# Side-chain choices in a minibinder against a Clostridium pentapeptide repeat protein

The target was a pentapeptide repeat-containing protein from Clostridium, or possibly one domain of it. The binding site lay near the C-terminal end of the sequence, where short helices and loops presented a mixture of nonpolar, polar and charged side chains.

Target sequence: MKVWKIELPKIPLELNKVDDVAEEILKEEKLEEVIIENVIIENLEESSIKLDSCIFKNVIFINCNFNRIDMTDVKFEKCDLSNCEFFDGGFYRVEFKGCKIIGSRFDESSLNNISFKDCLGKYINLSFSNLKEVEFKDCDLTGAVIQEANLKKVNFQNVNLKESIFRGTNIKDIDFRTCNIEDIDLNMENLKGGIFTAYQALELSKFLDIIIK

The starting design was a helical minibinder of 71 residues: MEVTQKDLENFLEKYAPQFDEFLSKHNPPTEENVYDFIKKYGLTKKEALTFVVFLILLFGEEYLPILKKLN

Computed backbone of the complex, before any changes:
């Protein structure tokens, strides 16, 4: 039963523009109450930067590493974050809409009240992460790595999870019924409590060579 | 008695909608829920064993005693 609702980013209507985003990040180690549109940000390596009340629209990040980033009230619309590194990051009330997050690394991160909608996220890395009140809707997460993660109130709605890895992740109360779970990789011990359709159960039976005597 | 991959497929071919409804209502199912399903649809012995094998897969070995009682 799902009775919780994700809190969306709380961002002021009036936002400032930034002339040189890379320079601002390098100098201030934060962005606050800004909107950034139609730019390419490349070759940034900055740990522990803070983003607060920010909107990124149609922004492409190339070869960027933002380890231990702290994001609160941030929205990404039609951005390309592919292969970006957010190792050990903290995310609170963040929305990714229509984004490419192919191979993006969120490993060891804390994601709280996060929405991924209409995203291309093949091979996204969420290993050893803590997800609380997170929704993935209409996303392609083929080959996602979600091993040893802590999932609390996570919803997958119409998500492609083909070949994704859930080893060591407790999936109790996670509803997979609208998802493609072909070749999903999970421990049989961790299967318990997940919610599946009858035909998904048949797919999962491939893990067992059951002979009952 | 053996429950094979073909038995699993045959069961769903016949009962997938009913099984989906059962799964939507019970997570995890009680022993009473299991026997009620078996009686409601008049499952044969093979079908009942197959049904419980699915439950063992999805919910764990707690249902193994039920499987033994049916066999």
């Amino acid at each position: 039963m799902k009775v919780w609702k994700i809190e969306l980013p709380k961002i002021p209507l009036e936002l400032n523009k930034v002339d040189d985003v890379a320079e601002e990040i390098l100098k201030e180690e934060k962005l606050e109450e800004v909107i950034i549109e139609n730019v390419i940000i490349e070759n940034l390596e900055e740990s522990s930067i803070k983003l607060d009340s920010c909107i990124f629209k149609n922004v492409i990040f190339i070869n960027c590493n933002f380890n231990r980033i702290d994001m609160t009230d941030v929205k990404f619309e039609k951005c390309d974050l592919s292969n970006c590194e957010f190792f050990d990051g903290g995310f609170y009330r963040v929305e990714f809409k229509g984004c490419k997050i192919i191979g993006s690394r969120f490993d060891e991160s804390s994601l709280n009240n996060i929405s991924f909608k209409d995203c291309l996220g093949k091979y996204i890395n969420l290993s050893f992460s803590n997800l609380k009140e997170v929704e993935f809707k209409d996303c392609d997460l083929t080959g996602a790595v979600i091993q040893e993660a802590n999932l609390k109130k996570v919803n997958f709605q119409n998500v492609n999870l083909k070949e994704s890895i859930f080893r060591g992740t407790n999936i109790k109360d996670i509803d997979f019924r609208t998802c493609n779970i072909e070749d999903i990789d999970l421990n049989m011990e961790n299967l318990k409590g997940g919610i599946f359709t009858a035909y998904q159960a048949l797919e999962l039976s491939k893990f067992l060579d059951i002979i009952i005597k | 008695m053996e429950v094979t991959q073909k038995d699993l497929e045959n069961f769903l071919e016949k009962y997938a909608p009913q099984f989906d409804e059962f799964l939507s209502k019970h997570n995890p199912p009680t022993e009473e829920n299991v026997y009620d399903f078996i009686k409601k649809y008049g499952l044969t012995k093979k079908e009942a064993l197959t049904f419980v094998v699915f439950l063992i897969l999805l919910f764990g070995e707690e249902y193994l005693p039920i499987l033994k009682k049916l066999n």

All structures and outcomes were computed rather than measured, with each effect reflecting how a structure prediction model rated the interface. Each round mutated the best design so far, called the incumbent, and was judged against it.

## Round 1: Phe19Leu

Phe19Leu underperformed the starting design in silico. In helix 1 of the binder, Phe19 had rested against the target's Ala198, whereas the mutant could not be placed on the target with confidence. Alanine offers only a methyl group, and the smaller leucine may have covered it less well than the ring did.

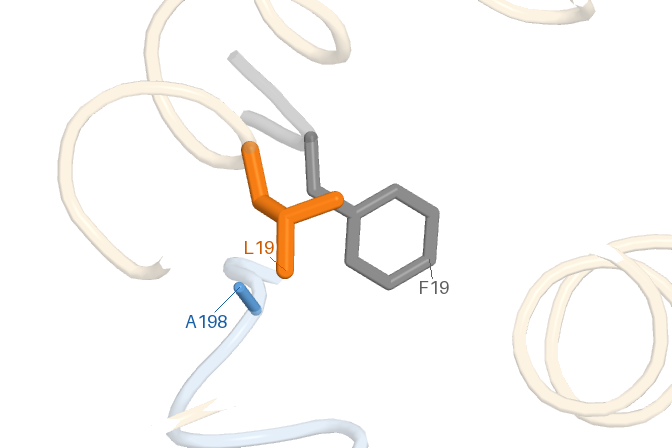
Phe19Leu beside target Ala198, with the old side chain in gray, the new one in orange and the target's residues in blue. Only one of the repeated predictions is pictured each time, with dashes for its possible hydrogen bonds; only those that persist from model to model count as bonds in the text.

## Round 2: Val53Ile/Leu58Val

The pair Val53Ile/Leu58Val also underperformed in silico. Both positions lay in binder helix 3, where Val53 had met target Ile212 and Leu58 had met target Phe196 and Ala201. The model found no reliable arrangement for the mutant. Since both replacements were hydrophobic, shape was the likelier problem, although neither was tested alone.

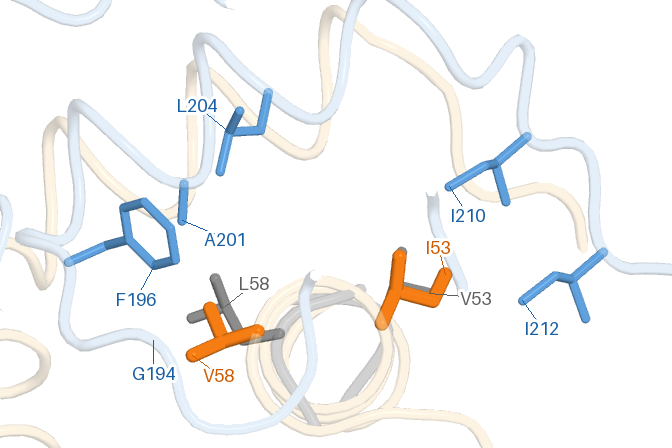
Val53Ile and Leu58Val with target Gly194, Phe196, Ala201, Leu204, Ile210 and Ile212.

## Round 3: Leu12Phe/Leu58Phe

With Leu12Phe/Leu58Phe, the design underperformed in silico, leaving the start as incumbent. Binder Leu12, in helix 1, had lain against target Ala198, Tyr199 and Leu202, and binder Leu58 against target Phe196 and Ala201. The mutant's placement was uncertain. A rigid ring at either position may have needed more room than the target helix allowed.

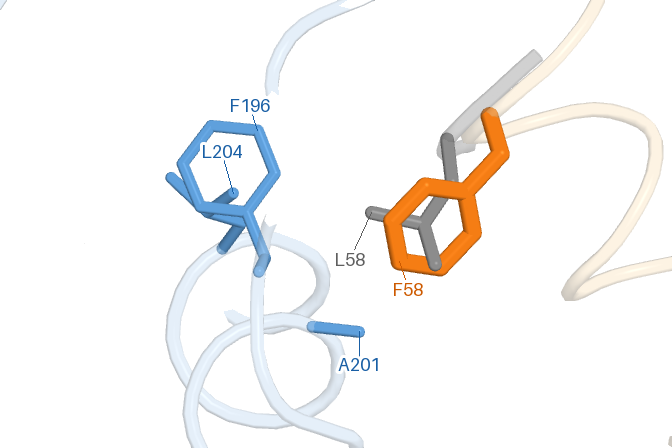
Leu58Phe with target Phe196, Ala201 and Leu204.

## Round 4: Glu62Asp/Leu67Phe

Glu62Asp/Leu67Phe outperformed the start in silico and became the incumbent. In binder helix 4, Glu62 had formed a salt bridge with target Lys192, while the shorter Asp62 had no lasting partner. Binder Phe67 touched target Ile212, as leucine had, and elsewhere binder Glu9 gained a salt bridge to target Lys206.

The broader ring or the new charge pair may have outweighed the lost bridge, but the credit could not be divided between the mutations.

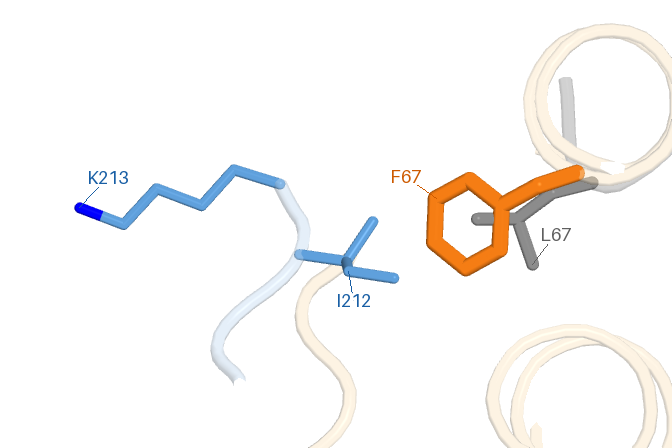
Leu67Phe with target Ile212 and Lys213.

## Round 5: Ile56Arg/Leu57Lys

In silico, Ile56Arg/Leu57Lys underperformed the incumbent by a wide margin. In binder helix 3, Ile56 had contacted target Ile212, and Leu57 had nestled among target Met188, Leu191, Ala201, Leu204, Ser205 and Ile210. No dependable complex emerged for the mutant. Taking a charge out of water is costly without an opposite charge nearby, which probably made this largely nonpolar patch a poor home for arginine or lysine.

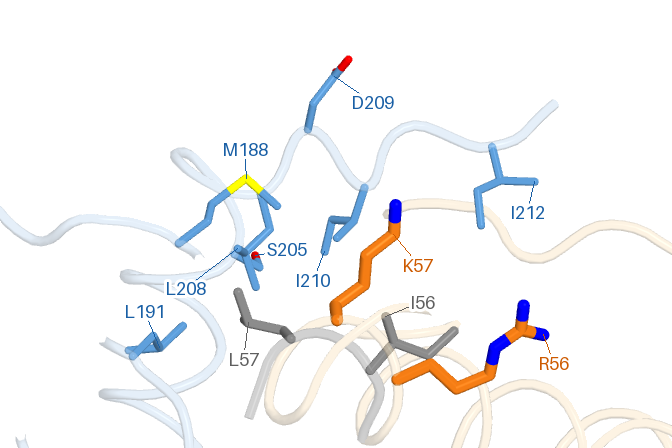
Ile56Arg and Leu57Lys with target Met188, Leu191, Ser205, Leu208, Asp209, Ile210 and Ile212.

## Round 6: Asp20His/Phe54Val

Asp20His/Phe54Val underperformed heavily in silico. Binder Asp20, in helix 1, had hydrogen-bonded to the backbone of target Ala198, and binder Phe54, in helix 3, had covered target Ala201 and Leu202. The model could not settle on a position for the mutant. Histidine may have been a poor substitute for a carboxylate at that backbone, valine may have left a gap, or both.

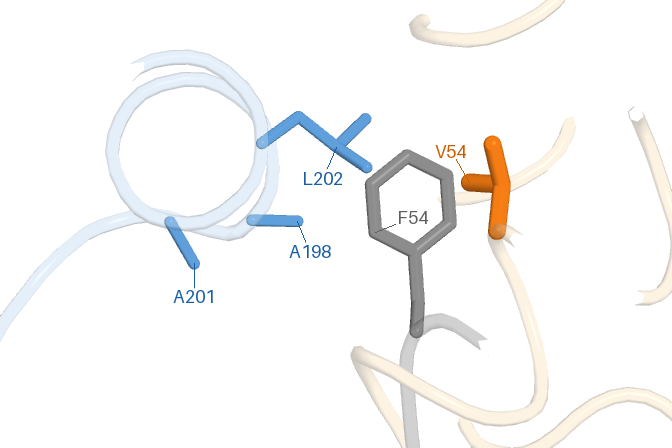
Phe54Val with target Ala198, Ala201 and Leu202.

## Round 7: Leu8Ala/Ser24Glu

The incumbent far outperformed Leu8Ala/Ser24Glu in silico. In binder helix 1, Leu8 had only grazed target Leu202 and Ser205, and Ser24 had only grazed target Arg177. The mutant had no trustworthy placement, and such faint contacts did not explain so large a loss. One possibility was that Leu8 supported the binder's own fold.

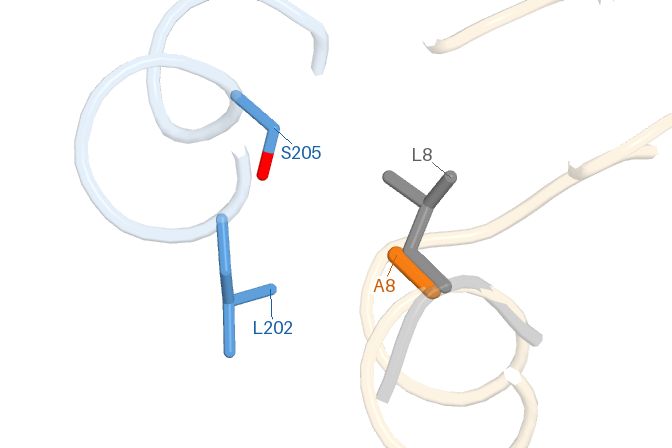
Leu8Ala with target Leu202 and Ser205.

## Round 8: Asn27Arg

Asn27Arg outperformed the incumbent in silico and was carried forward. From a binder loop, Asn27 had brushed target Asp173, Gly193 and Ile195, whereas Arg27 lay firmly against Ile195. Arginine carries its charge at the end of a long hydrocarbon stem, which plausibly reached a nonpolar surface that asparagine could scarcely touch. Here the gain belonged to a single mutation.

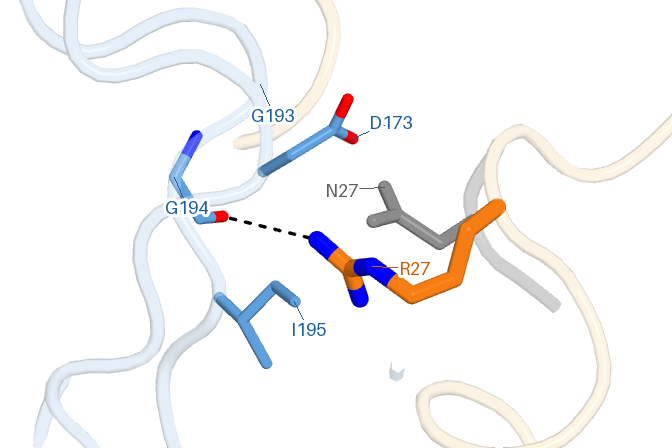
Asn27Arg with target Asp173, Gly193, Gly194 and Ile195.

## Round 9: Leu12Val/Ser24Glu

Leu12Val/Ser24Glu outperformed the incumbent in silico by a large margin and replaced it. Binder Val12 kept leucine's contacts with target Ala198, Tyr199 and Leu202. Binder Ser24 had by then formed a hydrogen bond to target Arg177, and Glu24 turned this into a salt bridge.

The charge pair was an appealing explanation, though valine may also have fitted better. Ser24Glu had been part of the large loss in round 7, so it did not guarantee a gain. That loss may have come from Leu8Ala, or glutamate's effect may have depended on the surrounding sequence.

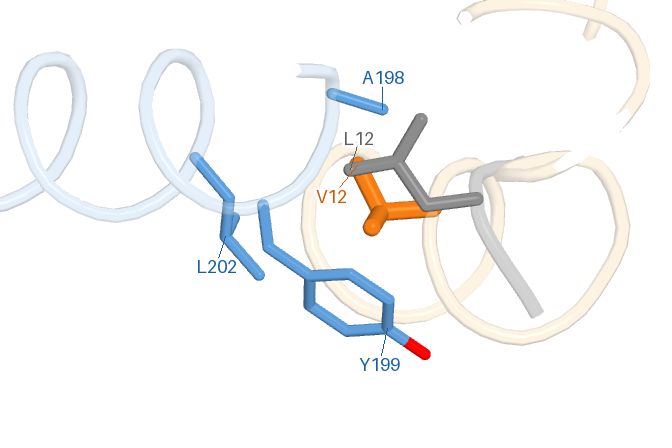
Leu12Val with target Ala198, Tyr199 and Leu202.

## Round 10: Gln5Arg/Pro65Lys

Gln5Arg/Pro65Lys roughly matched the incumbent in silico and was not kept. In binder helix 1, Gln5 had hydrogen-bonded to target Ser205 and leaned on target Lys206. Arg5 kept that bond, gave up the Lys206 contact and bonded to the backbone of target Leu202, perhaps an even trade. Position 65, in binder helix 4, made no consistent target contact as either proline or lysine.

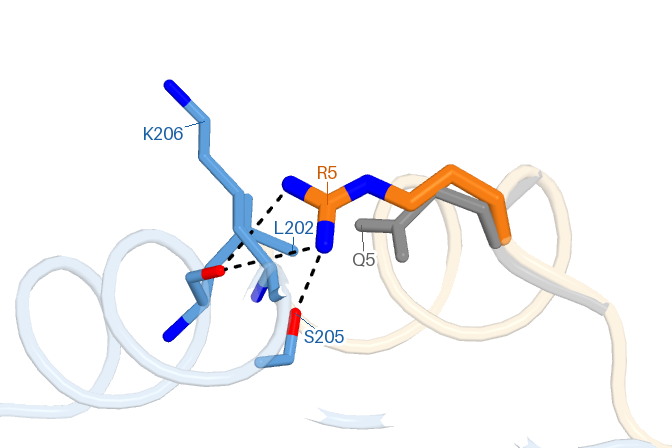
Gln5Arg with target Leu202, Ser205 and Lys206.

## Round 11: Glu9Trp/Phe54Trp

The variant Glu9Trp/Phe54Trp underperformed severely in silico. Binder Glu9, in helix 1, had rested on target Leu202, and binder Phe54 on target Ala201 and Leu202. The mutant yielded no convincing complex, possibly because bulky indole rings crowded the same part of the target helix. Together with round 6, this suggested a preferred size at position 54, although both tests included a second mutation.

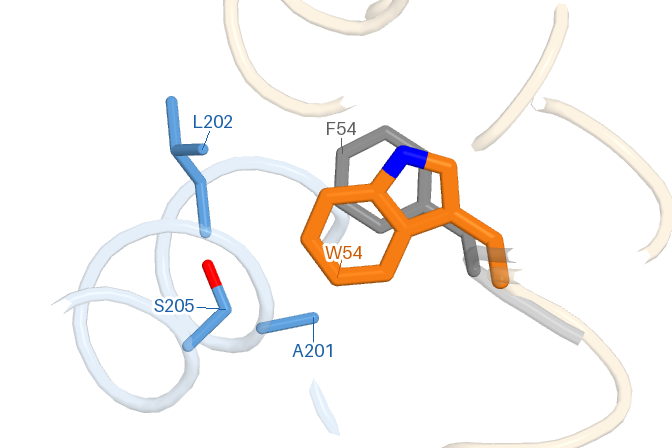
Phe54Trp with target Ala201, Leu202 and Ser205.

## Round 12: Val53Ala/Phe67Leu

In silico, Val53Ala/Phe67Leu came out about level with the incumbent, which stayed. Binder Val53 had contacted target Ile212, while Ala53 merely skimmed target Leu208. Binder Phe67 had by then spanned target Ile212 and Lys213, and Leu67 retained only Ile212. Binder Leu58 also lost its contact with target Phe196.

These losses cost little, suggesting that packing near the target's C-terminus was forgiving. They also cautioned against crediting round 4 to Phe67 alone.

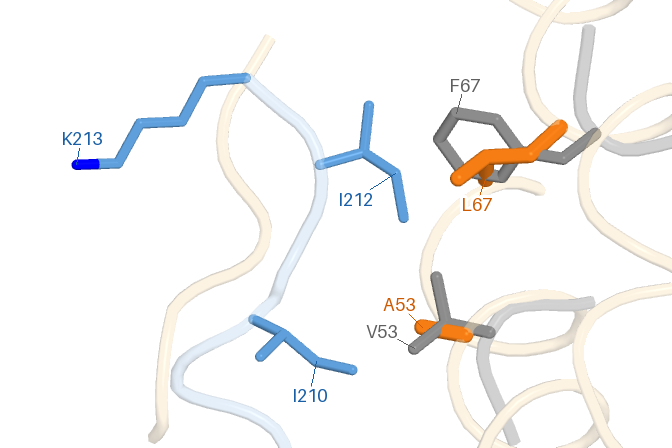
Val53Ala and Phe67Leu with target Ile210, Ile212 and Lys213.

## Round 13: Ile56Val/Leu57Asp

Ile56Val/Leu57Asp greatly underperformed in silico. Binder Ile56 had touched target Ile212, but Val56 only brushed target Lys192. Binder Leu57 had sat among target Met188, Leu191, Leu204 and Ser205, whereas Asp57 met target Leu208 and made a backbone hydrogen bond with Lys192.

Binder Leu58 again lost target Phe196, a loss tolerated in round 12. The likelier cause was therefore the exchange of a well-enclosed leucine for a charge, echoing round 5 with the opposite sign.

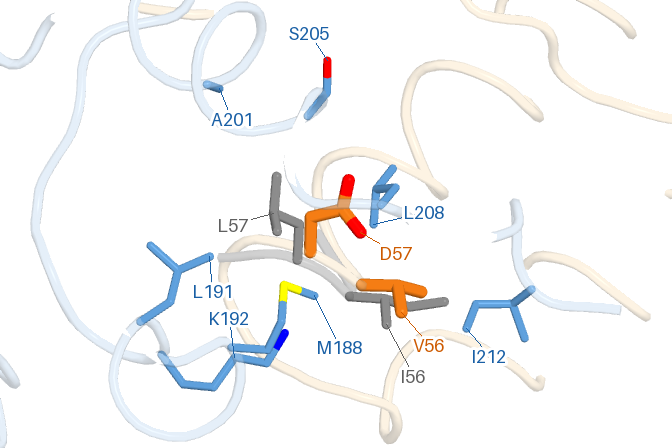
Ile56Val and Leu57Asp with target Met188, Leu191, Lys192, Ala201, Ser205, Leu208 and Ile212.

## Round 14: Leu23Ile/Asn71Lys

With Leu23Ile/Asn71Lys, the design underperformed in silico. In binder helix 1, Leu23 had lightly touched target Phe196, Thr197 and Ala198, and Ile23 made similarly faint contact with target Ile195 and Phe196. At the binder's C-terminus, Lys71 lay against target Lys213, which asparagine had hardly reached. The contacts gave no clear explanation, though neighboring positive charges or isoleucine's lower helix propensity could have contributed.

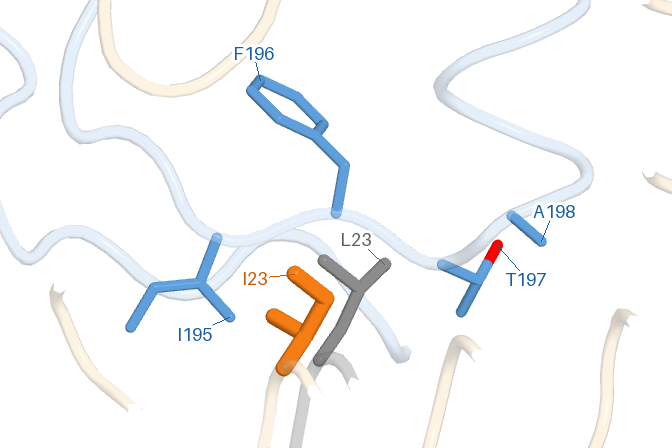
Leu23Ile with target Ile195, Phe196, Thr197 and Ala198.

## Round 15: Val12Trp/Leu57Ile

Val12Trp/Leu57Ile underperformed the incumbent sharply in silico. Binder Val12 had fitted against target Ala198, Tyr199 and Leu202, and binder Leu57 against target Met188, Leu191, Leu204 and Ser205. The mutant's position on the target was left unresolved. Tryptophan may have been too large, consistent with phenylalanine at position 12 in round 3, and isoleucine's branch near the backbone may have spoiled the fit at 57.

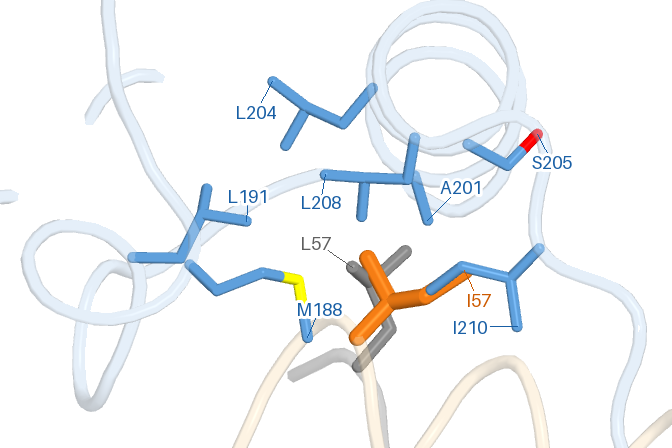
Leu57Ile with target Met188, Leu191, Ala201, Leu204, Ser205, Leu208 and Ile210.

## The final design: Leu12Val/Ser24Glu/Asn27Arg/Glu62Asp/Leu67Phe

The best design overall was the incumbent from round 9, which also carried the mutations of rounds 4 and 8. It far outperformed the start in silico, and its interface was predicted with confidence.

Final sequence: MEVTQKDLENFVEKYAPQFDEFLEKHRPPTEENVYDFIKKYGLTKKEALTFVVFLILLFGEDYLPIFKKLN

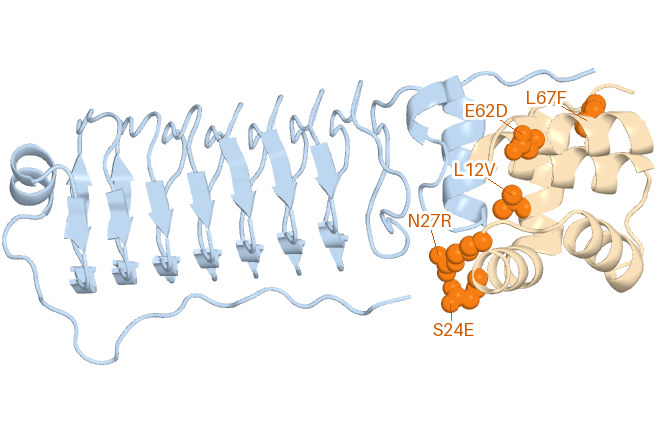
The whole final complex, with the target in pale blue, the binder in pale orange and the side chains that differ from the start as orange spheres.

## What this target wants from a binder

The predictions favored a hydrophobic center built from binder helices 1 and 3. Leu57 faced the patch formed by target Met188, Leu191 and Leu204, while binder Val12, Phe19, Phe54 and Leu58 covered the target stretch from Phe196 to Leu202. The preferred side chains were a compact aliphatic one at 12, phenylalanine at 19 and 54, and leucine at 57 and 58. Of these positions, only 19 was tested alone.

Around that center, the favored design paired binder Gln5 with target Ser205, binder Asp20 with the backbone of target Ala198, and binder Glu24 with target Arg177. A long arginine at binder position 27 reached target Ile195 and was retained despite lying near the like charge of Arg177. Binder positions 5, 53, 65 and 67 appeared more tolerant.

The predictions disfavored variants with a charge of either sign at binder position 57, aromatic bulk at 12, a much smaller or larger residue at 54, or alanine at 8. Even conservative hydrophobic swaps in the center accompanied losses, so predicted binding appeared to depend on side-chain shape as well as nonpolar character.